Client: My target is Arabidopsis vacuolar protein sorting-associated protein 28 homolog 1 (VPS28-1): MEVKLWNDKREREMYENFAELYAIIKATEKLEKAYIRDLISPSEYETECQKLIVHFKTLSASLKDMVPNIERFAETYKMDCSAAVYRLVTSGVPATVEHRAAASASTSSSASVVAECVQNFITSMDSLKLNMVAVDQVYPLLSDLSASLNKLSILPPDFEGKIKMKEWLLRLSKMGASDELTEQQARQLHFDLESSYNSFMAALPNAGN

The starting antibody Fv is: VH: QVQLVQSGAEVKKPGASVKVSCKASGYTFRRYGINWVRQAPGQGLEWMGVISALEGYTDYAQKVQGRVTMTADTSTSTAYMDLRSLRSDDTAVYYCARDRNFFPYYGMDVWGQGTTVTVSS VL: DIVMTQTPLSLSVTPGQPASISCKSSQSLLFSDGKTYLYWYLQKPGQPPQLLIYEVSNRFSGVPDRFSGSGSGTDFTLKISRVEAEDVGIYYCMQSIYLPLTFGQGTKVEIK

In silico complex, binder last:
């Protein structure tokens, strides 16, 4: 049974967002510990960690003005979630991806460029989940993603993500800044981002010998 | 216009309780933390604690832990500080002050006028 | 608890002359976000405190430019380039890097 603690819809949303942020940080801490202790497979860990990172980025963006520093949030509520704070705030990618990025850096590419690509994918998908569908909201996100993909030398020039994002950027460039994607366009963009992200992750080398 | 208006002066005997009110206006009450700071006669400023009006989070200074309860009523935009088991060294001016953000790390930008509490036998 | 130590505790200044107040903290006020959580307040006679400087050196809205803050780590300074009669009162530094929030002892500034 839930006791009402607010007077209108906006106050309820603020409270629910704080509770959700707390839950995401706690769940991420437990997931990180389970992974380190071999209680979850790397594949399962990566899937669940990506979900948590996506939810975190969306939620932290909506709370930015009230909670400009997530570490302060965790300290204030005495969460003892340092692994989660590192994962969500400092790294921005699952540990498995971080390891593959490091292996990639030792061969020819910077780990920071791989992390940038993953962060840009996640941010773009998050923004669509928040219904941020205006051209002036979407175009910068896809531009940043496209630029980061072009920096990564292990990706072929015909990599799906590069092609799809270039096509979307061209389409958006013909629209007005305040125009919005239709529901059909937003669903297609989300699908293209998710498909490209999966292809990107598959293109990363596993941690090498 | 952002404003904090506190309740009037109180005279109490040792062992009694006092409840000071702080009514906020001119801003979204739930978006900002409310600190309580006291000042004994001729002395400096002493932080007593903070309340978040959104979810009711509180943190109290160790010196008053166990004797203080801070509450907020969002329907009236009013914060309260209830100090129990009063002692003569609780004689002070009590201020409420709004933090510049939700958590109490960013400076107190709006202060109430102060409430004088006198504890004497 | 972080101890904040102000010097001097009292300062008598000829009008138009500069004043300088030192504040030292028992530990660094620099947080992992790159911000330093040091604040200055003025309490004029008979009034509540008012915010002057936030995060070491940023003047709060409406604060004259004769007030300036500086410092880093554990050592901080508030300067008044030309003291005016309205500047009389008690100046406090405060840290908010960790709870509990703690203030310096105060520096009383008077006109002589």
């Amino acid at each position: 049974m839930e006791v009402k603690l607010w007077n209108d819809k906006r106050e309820r949303e603020m409270y629910e967002n704080f509770a959700e942020l707390y839950a995401i940080i706690k769940a991420t801490e437990k997931l990180e510990k389970a992974y380190i202790r071999d209680l979850i497979s790397p594949s399962e860990y990566e899937t669940e960690c990506q979900k948590l990172i996506v939810h975190f980025k969306t939620l932290s963006a909506s709370l930015k003005d009230m909670v400009p520093n997530i570490e302060r949030f965790a300290e204030t509520y005495k969460m003892d979630c340092s692994a989660a704070v590192y994962r969500l705030v400092t790294s921005g990618v699952p540990a498995t991806v971080e390891h593959r990025a490091a292996a990639s850096a030792s061969t020819s590419s910077s780990a920071s460029v791989v992390a940038e690509c993953v962060q840009n994918f996640i941010t773009s998908m998050d923004s669509l989940k928040l219904n941020m569908v205006a051209v002036d909201q979407v175009y910068p996100l896809l531009s940043d993603l496209s630029a980061s993909l072009n920096k990564l030398s292990i990706l072929p020039p015909d990599f799906e993500g590069k092609i799809k994002m270039k096509e979307w950027l061209l389409r958006l460039s013909k629209m007005g800044a305040s125009d919005e994607l239709t529901e059909q366009q937003a669903r297609q963009l989300h699908f293209d981002l998710e498909s490209s992200y999966n292809s990107f992750m598959a293109a990363l080398p596993n941690a090498g010998n | 216009q952002v404003q904090l208006v506190q309740s009037g002066a109180e005279v109490k005997k040792p062992g009694a309780s006092v409840k000071v009110s702080c009514k906020a206006s001119g801003y979204t009450f739930r978006r900002y933390g409310i600190n309580w700071v006291r000042q004994a006669p001729g002395q400096g400023l002493e932080w007593m604690g903070v309340i978040s009006a959104l979810e009711g989070y509180t943190d109290y200074a160790q010196k008053v832990q166990g004797r203080v309860t801070m509450t907020a009523d969002t329907s009236t935009s009013t914060a309260y500080m209830d100090l129990r088991s009063l002692r003569s060294d609780d004689t002070a001016v009590y201020y409420c002050a709004r933090d510049r953000n939700f958590f109490p790390y960013y400076g107190m930008d709006v202060w109430g006028q102060g409430t004088t509490v006198t504890v004497s036998s | 608890d972080i101890v904040m130590t102000q010097t001097p505790l009292s300062l008598s200044v000829t009008p138009g002359q500069p004043a300088s107040i030192s504040c030292k903290s028992s530990q660094s006020l620099l947080f992992s976000d790159g911000k330093t959580y040091l604040y200055w307040y003025l309490q004029k006679p008979g009034q509540p405190p008012q915010l002057l400087i936030y995060e070491v050196s940023n003047r709060f809205s409406g604060v004259p430019d004769r007030f300036s803050g500086s410092g880093s780590g554990t050592d901080f300074t508030l300067k008044i380039s030309r003291v005016e009669a309205e500047d009389v009162g008690i100046y406090y530094c405060m840290q908010s890097i960790y709870l509990p929030l703690t203030f310096g002892q105060g520096t009383k500034v008077e006109i002589k």

Where do they meet?

Consultant: On a mostly helical surface. The heavy chain covers the target's Met14, Phe18, Met66, Phe73 and Tyr77, while the light chain gathers around Glu71 and Arg72. Antibody residues carry H: or L:, target residues have no prefix, and numbering runs sequentially along each chain. All structures and binding outcomes here are computed, not measured. Each variant is compared with the template, the best design so far.

Client: What does changing H:phenylalanine 103 to leucine do?

Consultant: Computed binding goes up, and this becomes the template. In CDR-H3, H:Phe103 lies against Val67, Phe73, Thr76 and Tyr77. Leucine gives up Val67 but keeps the rest, while H:Glu55 gains contact with Phe18 and H:Phe102 with Tyr77. A smaller hydrophobic side chain may let its neighbours settle closer.

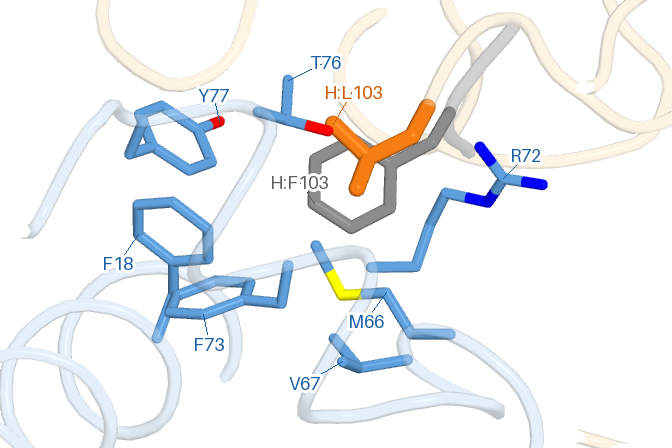
H:phenylalanine 103 (gray) to leucine (orange), with target residues including Val67, Phe73, Thr76 and Tyr77 in blue. Dashes in these pictures mark polar contacts in a single prediction; the text follows the consensus of the predictions, so the two can differ.

Client: And H:serine 52 to phenylalanine?

Consultant: It ranks far lower. H:Ser52, in CDR-H2, only grazes Tyr77, and the variant has no reliable modelled placement. There may be too little room for a ring.

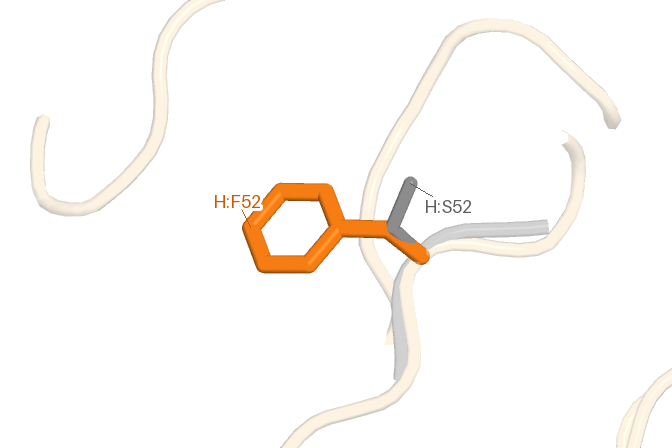
H:serine 52 to phenylalanine, with the old binder overlaid on the new pose.

Client: What about H:glutamate 55 to glycine?

Consultant: Predicted affinity is much lower. This CDR-H2 glutamate rests against Phe18 and Tyr77 and hydrogen-bonds to the latter. How the variant sits is uncertain, but glycine has no side chain to make those contacts and may loosen the loop.

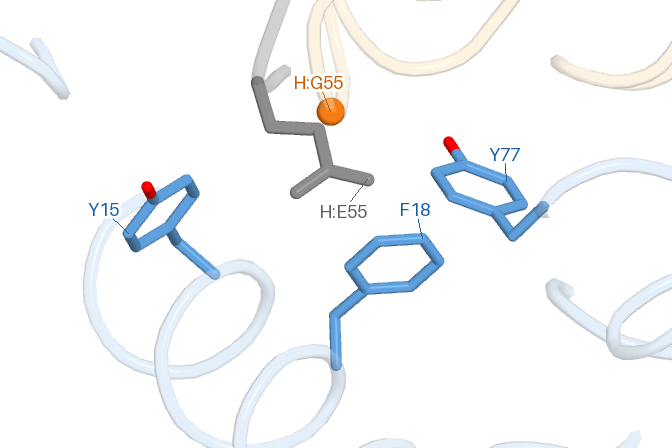
H:glutamate 55 to glycine, with the target's Tyr15, Phe18 and Tyr77.

Client: How does H:asparagine 101 to isoleucine fare?

Consultant: It scores far below the template. H:Asn101 ties CDR-H3 to the backbone of Asp65 through a hydrogen bond. No dependable pose emerges, but isoleucine's side chain cannot make such a bond, which plausibly explains the drop.

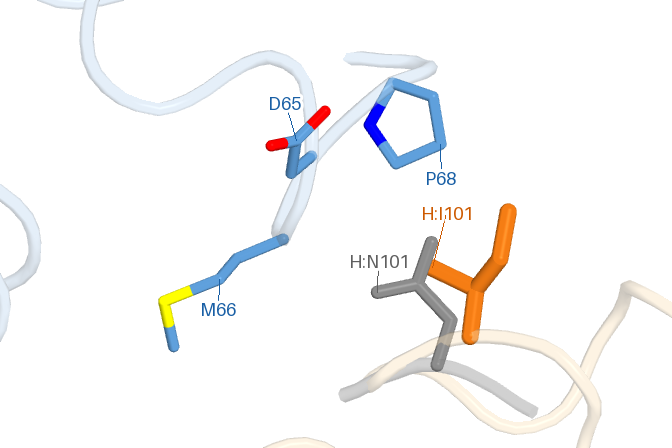
H:asparagine 101 to isoleucine, beside the target's Asp65, Met66 and Pro68.

Client: Suppose H:tyrosine 105 to tryptophan comes with L:phenylalanine 31 to tryptophan?

Consultant: The predicted effect is strongly negative. Both original rings touch Arg72. H:Tyr105, in CDR-H3, also hydrogen-bonds to Thr76, and L:Phe31, in CDR-L1, meets Glu71. Larger rings might crowd this area, but the variant's geometry is unclear and neither change can be blamed alone.

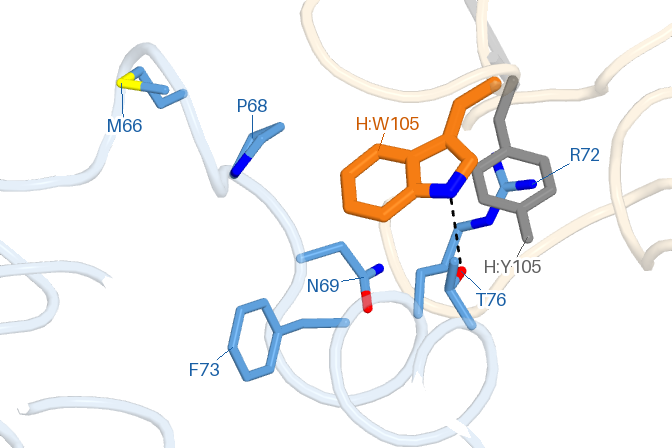
H:tyrosine 105 to tryptophan, with target residues including Arg72 and Thr76.

Client: What about L:phenylalanine 31 to tyrosine with L:tyrosine 98 to lysine?

Consultant: That pair ranks higher, and both changes enter the template. L:Tyr31 keeps the contacts with Glu71 and Arg72 and adds packing and a hydrogen bond to Glu75. In CDR-L3, L:Tyr98 brushes Arg72 and Glu75, whereas lysine brushes only Arg72. H:Phe102 loses Tyr77. The new hydroxyl is an appealing explanation, though its contribution is not isolated.

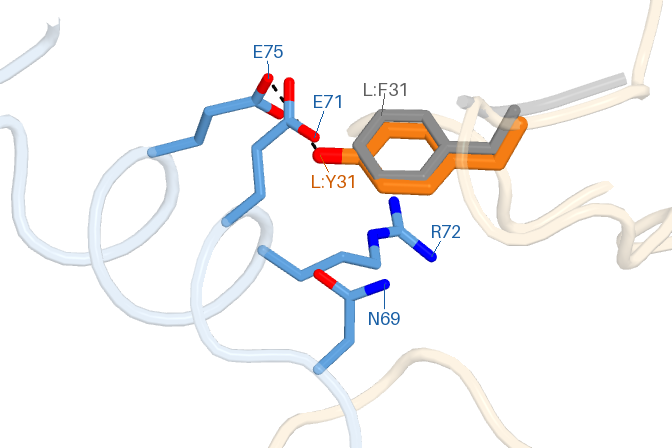
L:phenylalanine 31 to tyrosine, with the target's Asn69, Glu71, Arg72 and Glu75.

Client: And H:valine 50 to threonine?

Consultant: Computed binding goes down sharply. H:Val50, in CDR-H2, has no consistent target contact, and the variant cannot be placed with confidence, so contacts don't explain this. Perhaps a polar group disturbs a position that prefers hydrophobic packing.

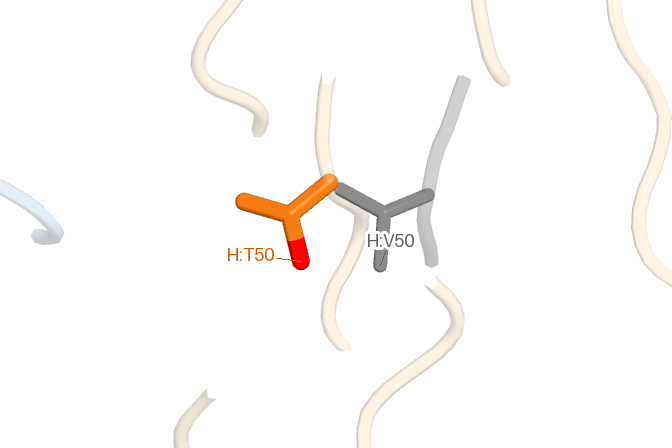
A close view of H:valine 50 to threonine.

Client: What happens with H:tyrosine 105 to aspartate?

Consultant: It ranks far below the template. Aspartate might seem a natural partner for Arg72, but it removes the ring lying against that residue and is probably too short to reach Thr76. Without a trustworthy pose, that remains an inference.

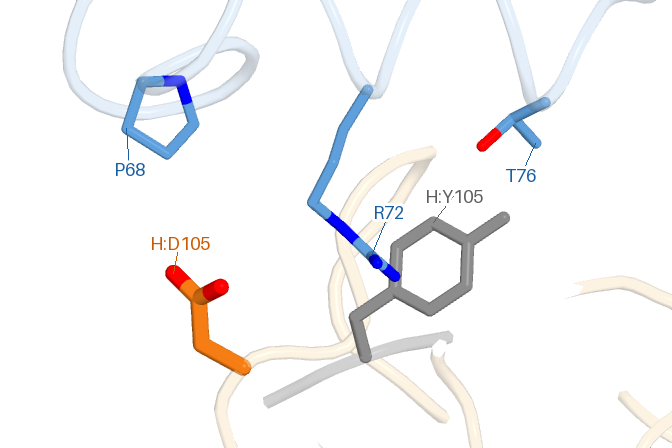
H:tyrosine 105 to aspartate, near the target's Pro68, Arg72 and Thr76.

Client: How about L:serine 96 to threonine plus L:lysine 98 to tyrosine?

Consultant: Predicted affinity is far lower. In the template, the CDR-L3 backbone at L:Ser96 hydrogen-bonds to Arg72, which L:Lys98 hardly reaches. Threonine's extra methyl could distort the loop, and an earlier template accommodates L:Tyr98. Still, the changes come together, and the resulting arrangement is uncertain.

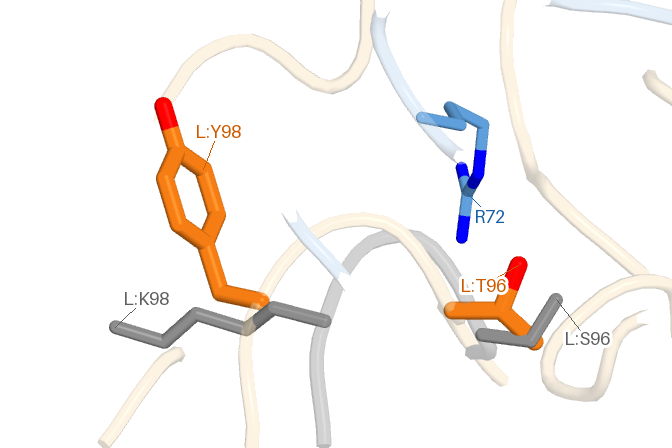
L:serine 96 to threonine and L:lysine 98 to tyrosine, with the target's Arg72.

Client: What does H:valine 50 to methionine do?

Consultant: The predicted effect is negative. Like valine, methionine makes no lasting target contact. Elsewhere, H:Arg30 loses Leu5 and Trp6, and H:Arg31 loses Met14, while H:Glu55 gains Tyr15, H:Phe102 gains Val67 and H:Tyr57 hydrogen-bonds to Lys78. This suggests an indirect shift, though the contacts don't show why it costs.

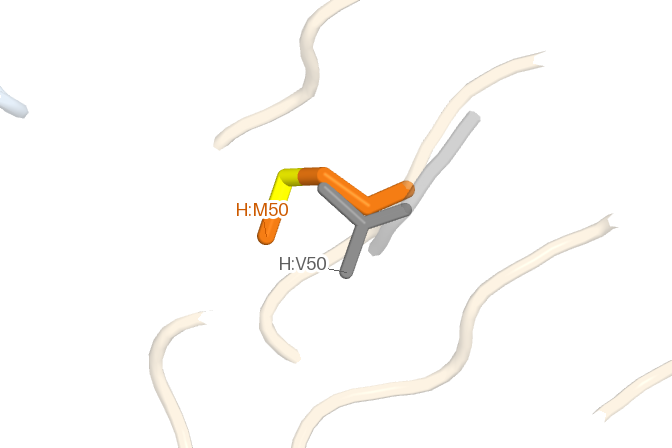
A close view of H:valine 50 to methionine.

Client: And H:valine 50 to tryptophan?

Consultant: This scores above the template and replaces it. Tryptophan reaches Thr76, which neither valine nor methionine steadily touches. H:Leu103 gains Arg72, H:Glu55 gains Tyr15, and H:Arg30 trades Leu5 and Trp6 for packing against Glu11, which H:Thr28 loses. The broad, rigid ring seems to fill a gap the others leave open.

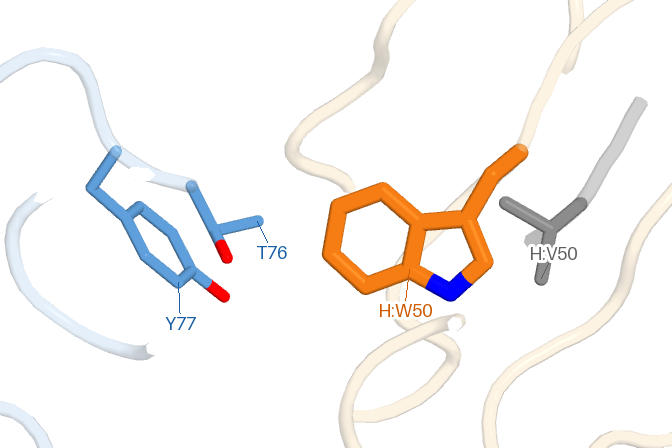
H:valine 50 to tryptophan, with the target's Thr76 and Tyr77.

Client: What about H:aspartate 59 to tryptophan?

Consultant: Computed binding is about level, so the template stays. This CDR-H2 position swaps a salt bridge to Lys78 for packing against it, perhaps an even trade. Other contacts reshuffle too: H:Arg30 returns to Leu5 and Trp6, for example, while H:Leu54 loses Met14.

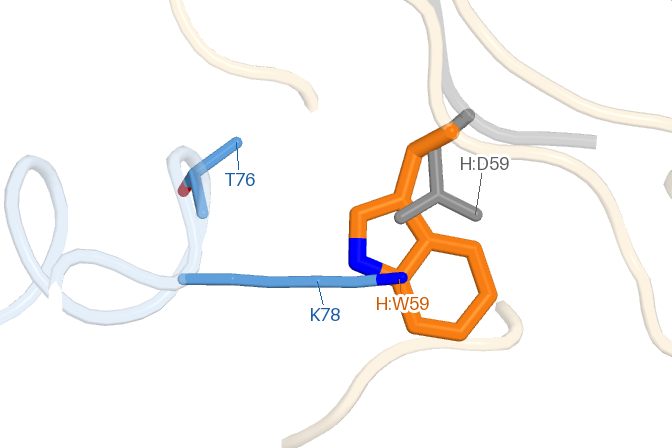
H:aspartate 59 to tryptophan, beside the target's Thr76 and Lys78.

Client: How does H:tyrosine 27 to glutamate fare?

Consultant: It ranks much lower. Neither residue holds a target contact from this CDR-H1 position. Yet H:Arg31 and H:Asn101 both lose hydrogen bonds to the Asp65 backbone, and H:Arg31 leaves Met66, although H:Leu54 gains Met66 and L:Tyr37 gains Arg72. The tyrosine probably supports the loop's shape from within.

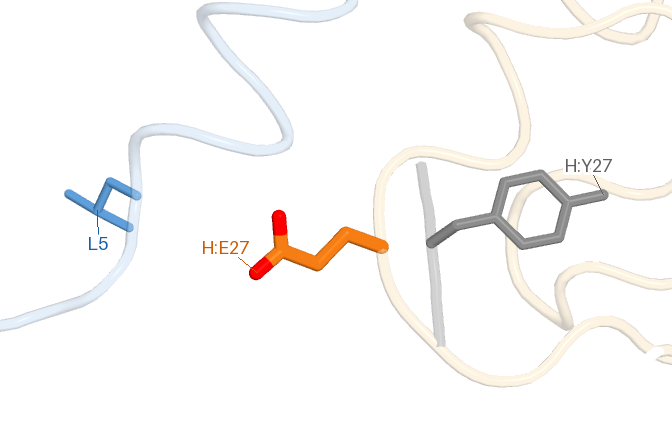
H:tyrosine 27 to glutamate, with the target's Leu5.

Client: And H:arginine 30 to tryptophan with L:isoleucine 97 to methionine?

Consultant: Predicted affinity is slightly higher, and both are kept. In CDR-H1, H:Arg30 touches Glu11 and forms a salt bridge with it. Tryptophan gives up that bridge but spreads across Arg10, Glu11, Met14 and Met66. In CDR-L3, L:Met97 retains isoleucine's backbone hydrogen bond to Arg72. Framework residue H:Thr74 gains a hydrogen bond to Glu11, L:Tyr37 meets Arg72, and H:Glu55 loses Phe18. Broader packing may offset the lost charge pair, but the credit cannot be divided.

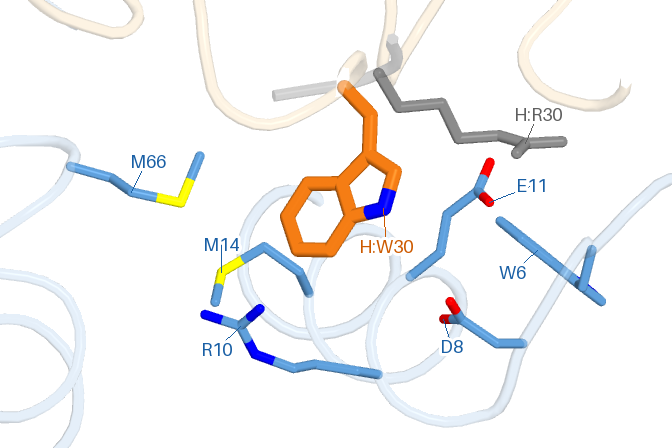
H:arginine 30 to tryptophan, with target residues including Arg10, Glu11, Met14 and Met66.

Client: Which design comes out best overall?

Consultant: That variant, which ranks far above the start and has a confidently modelled interface. It carries H:Trp30, H:Trp50, H:Leu103, L:Tyr31, L:Met97 and L:Lys98: VH: QVQLVQSGAEVKKPGASVKVSCKASGYTFWRYGINWVRQAPGQGLEWMGWISALEGYTDYAQKVQGRVTMTADTSTSTAYMDLRSLRSDDTAVYYCARDRNFLPYYGMDVWGQGTTVTVSS VL: DIVMTQTPLSLSVTPGQPASISCKSSQSLLYSDGKTYLYWYLQKPGQPPQLLIYEVSNRFSGVPDRFSGSGSGTDFTLKISRVEAEDVGIYYCMQSMKLPLTFGQGTKVEIK

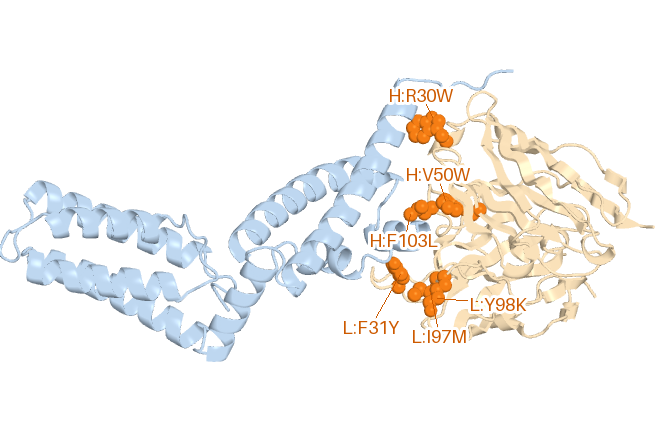
The final complex, with the target pale blue, the binder pale orange and side chains differing from the start as orange spheres.

Client: So what does this target want from a binder?

Consultant: The predictions favor a fitted hydrophobic centre: H:Leu54 and H:Phe102 on Phe18, leucine over phenylalanine at H:103, and tryptophan at H:50 reaching Thr76. Around it they favor hydrogen bonds from H:Glu55 to Tyr77, H:Asn101 to the Asp65 backbone and H:Tyr105 to Thr76. Arg72 is best served by aromatic rings and the CDR-L3 backbone. L:Tyr31 and H:Trp30 look useful, though each is supported only as part of a pair, and H:59 accepts either aspartate or tryptophan.

They disfavor bulk at H:52, threonine or methionine at H:50, and removing those hydrogen-bonding side chains. They also warn against glutamate in place of H:Tyr27, which appears to matter without steadily touching the target.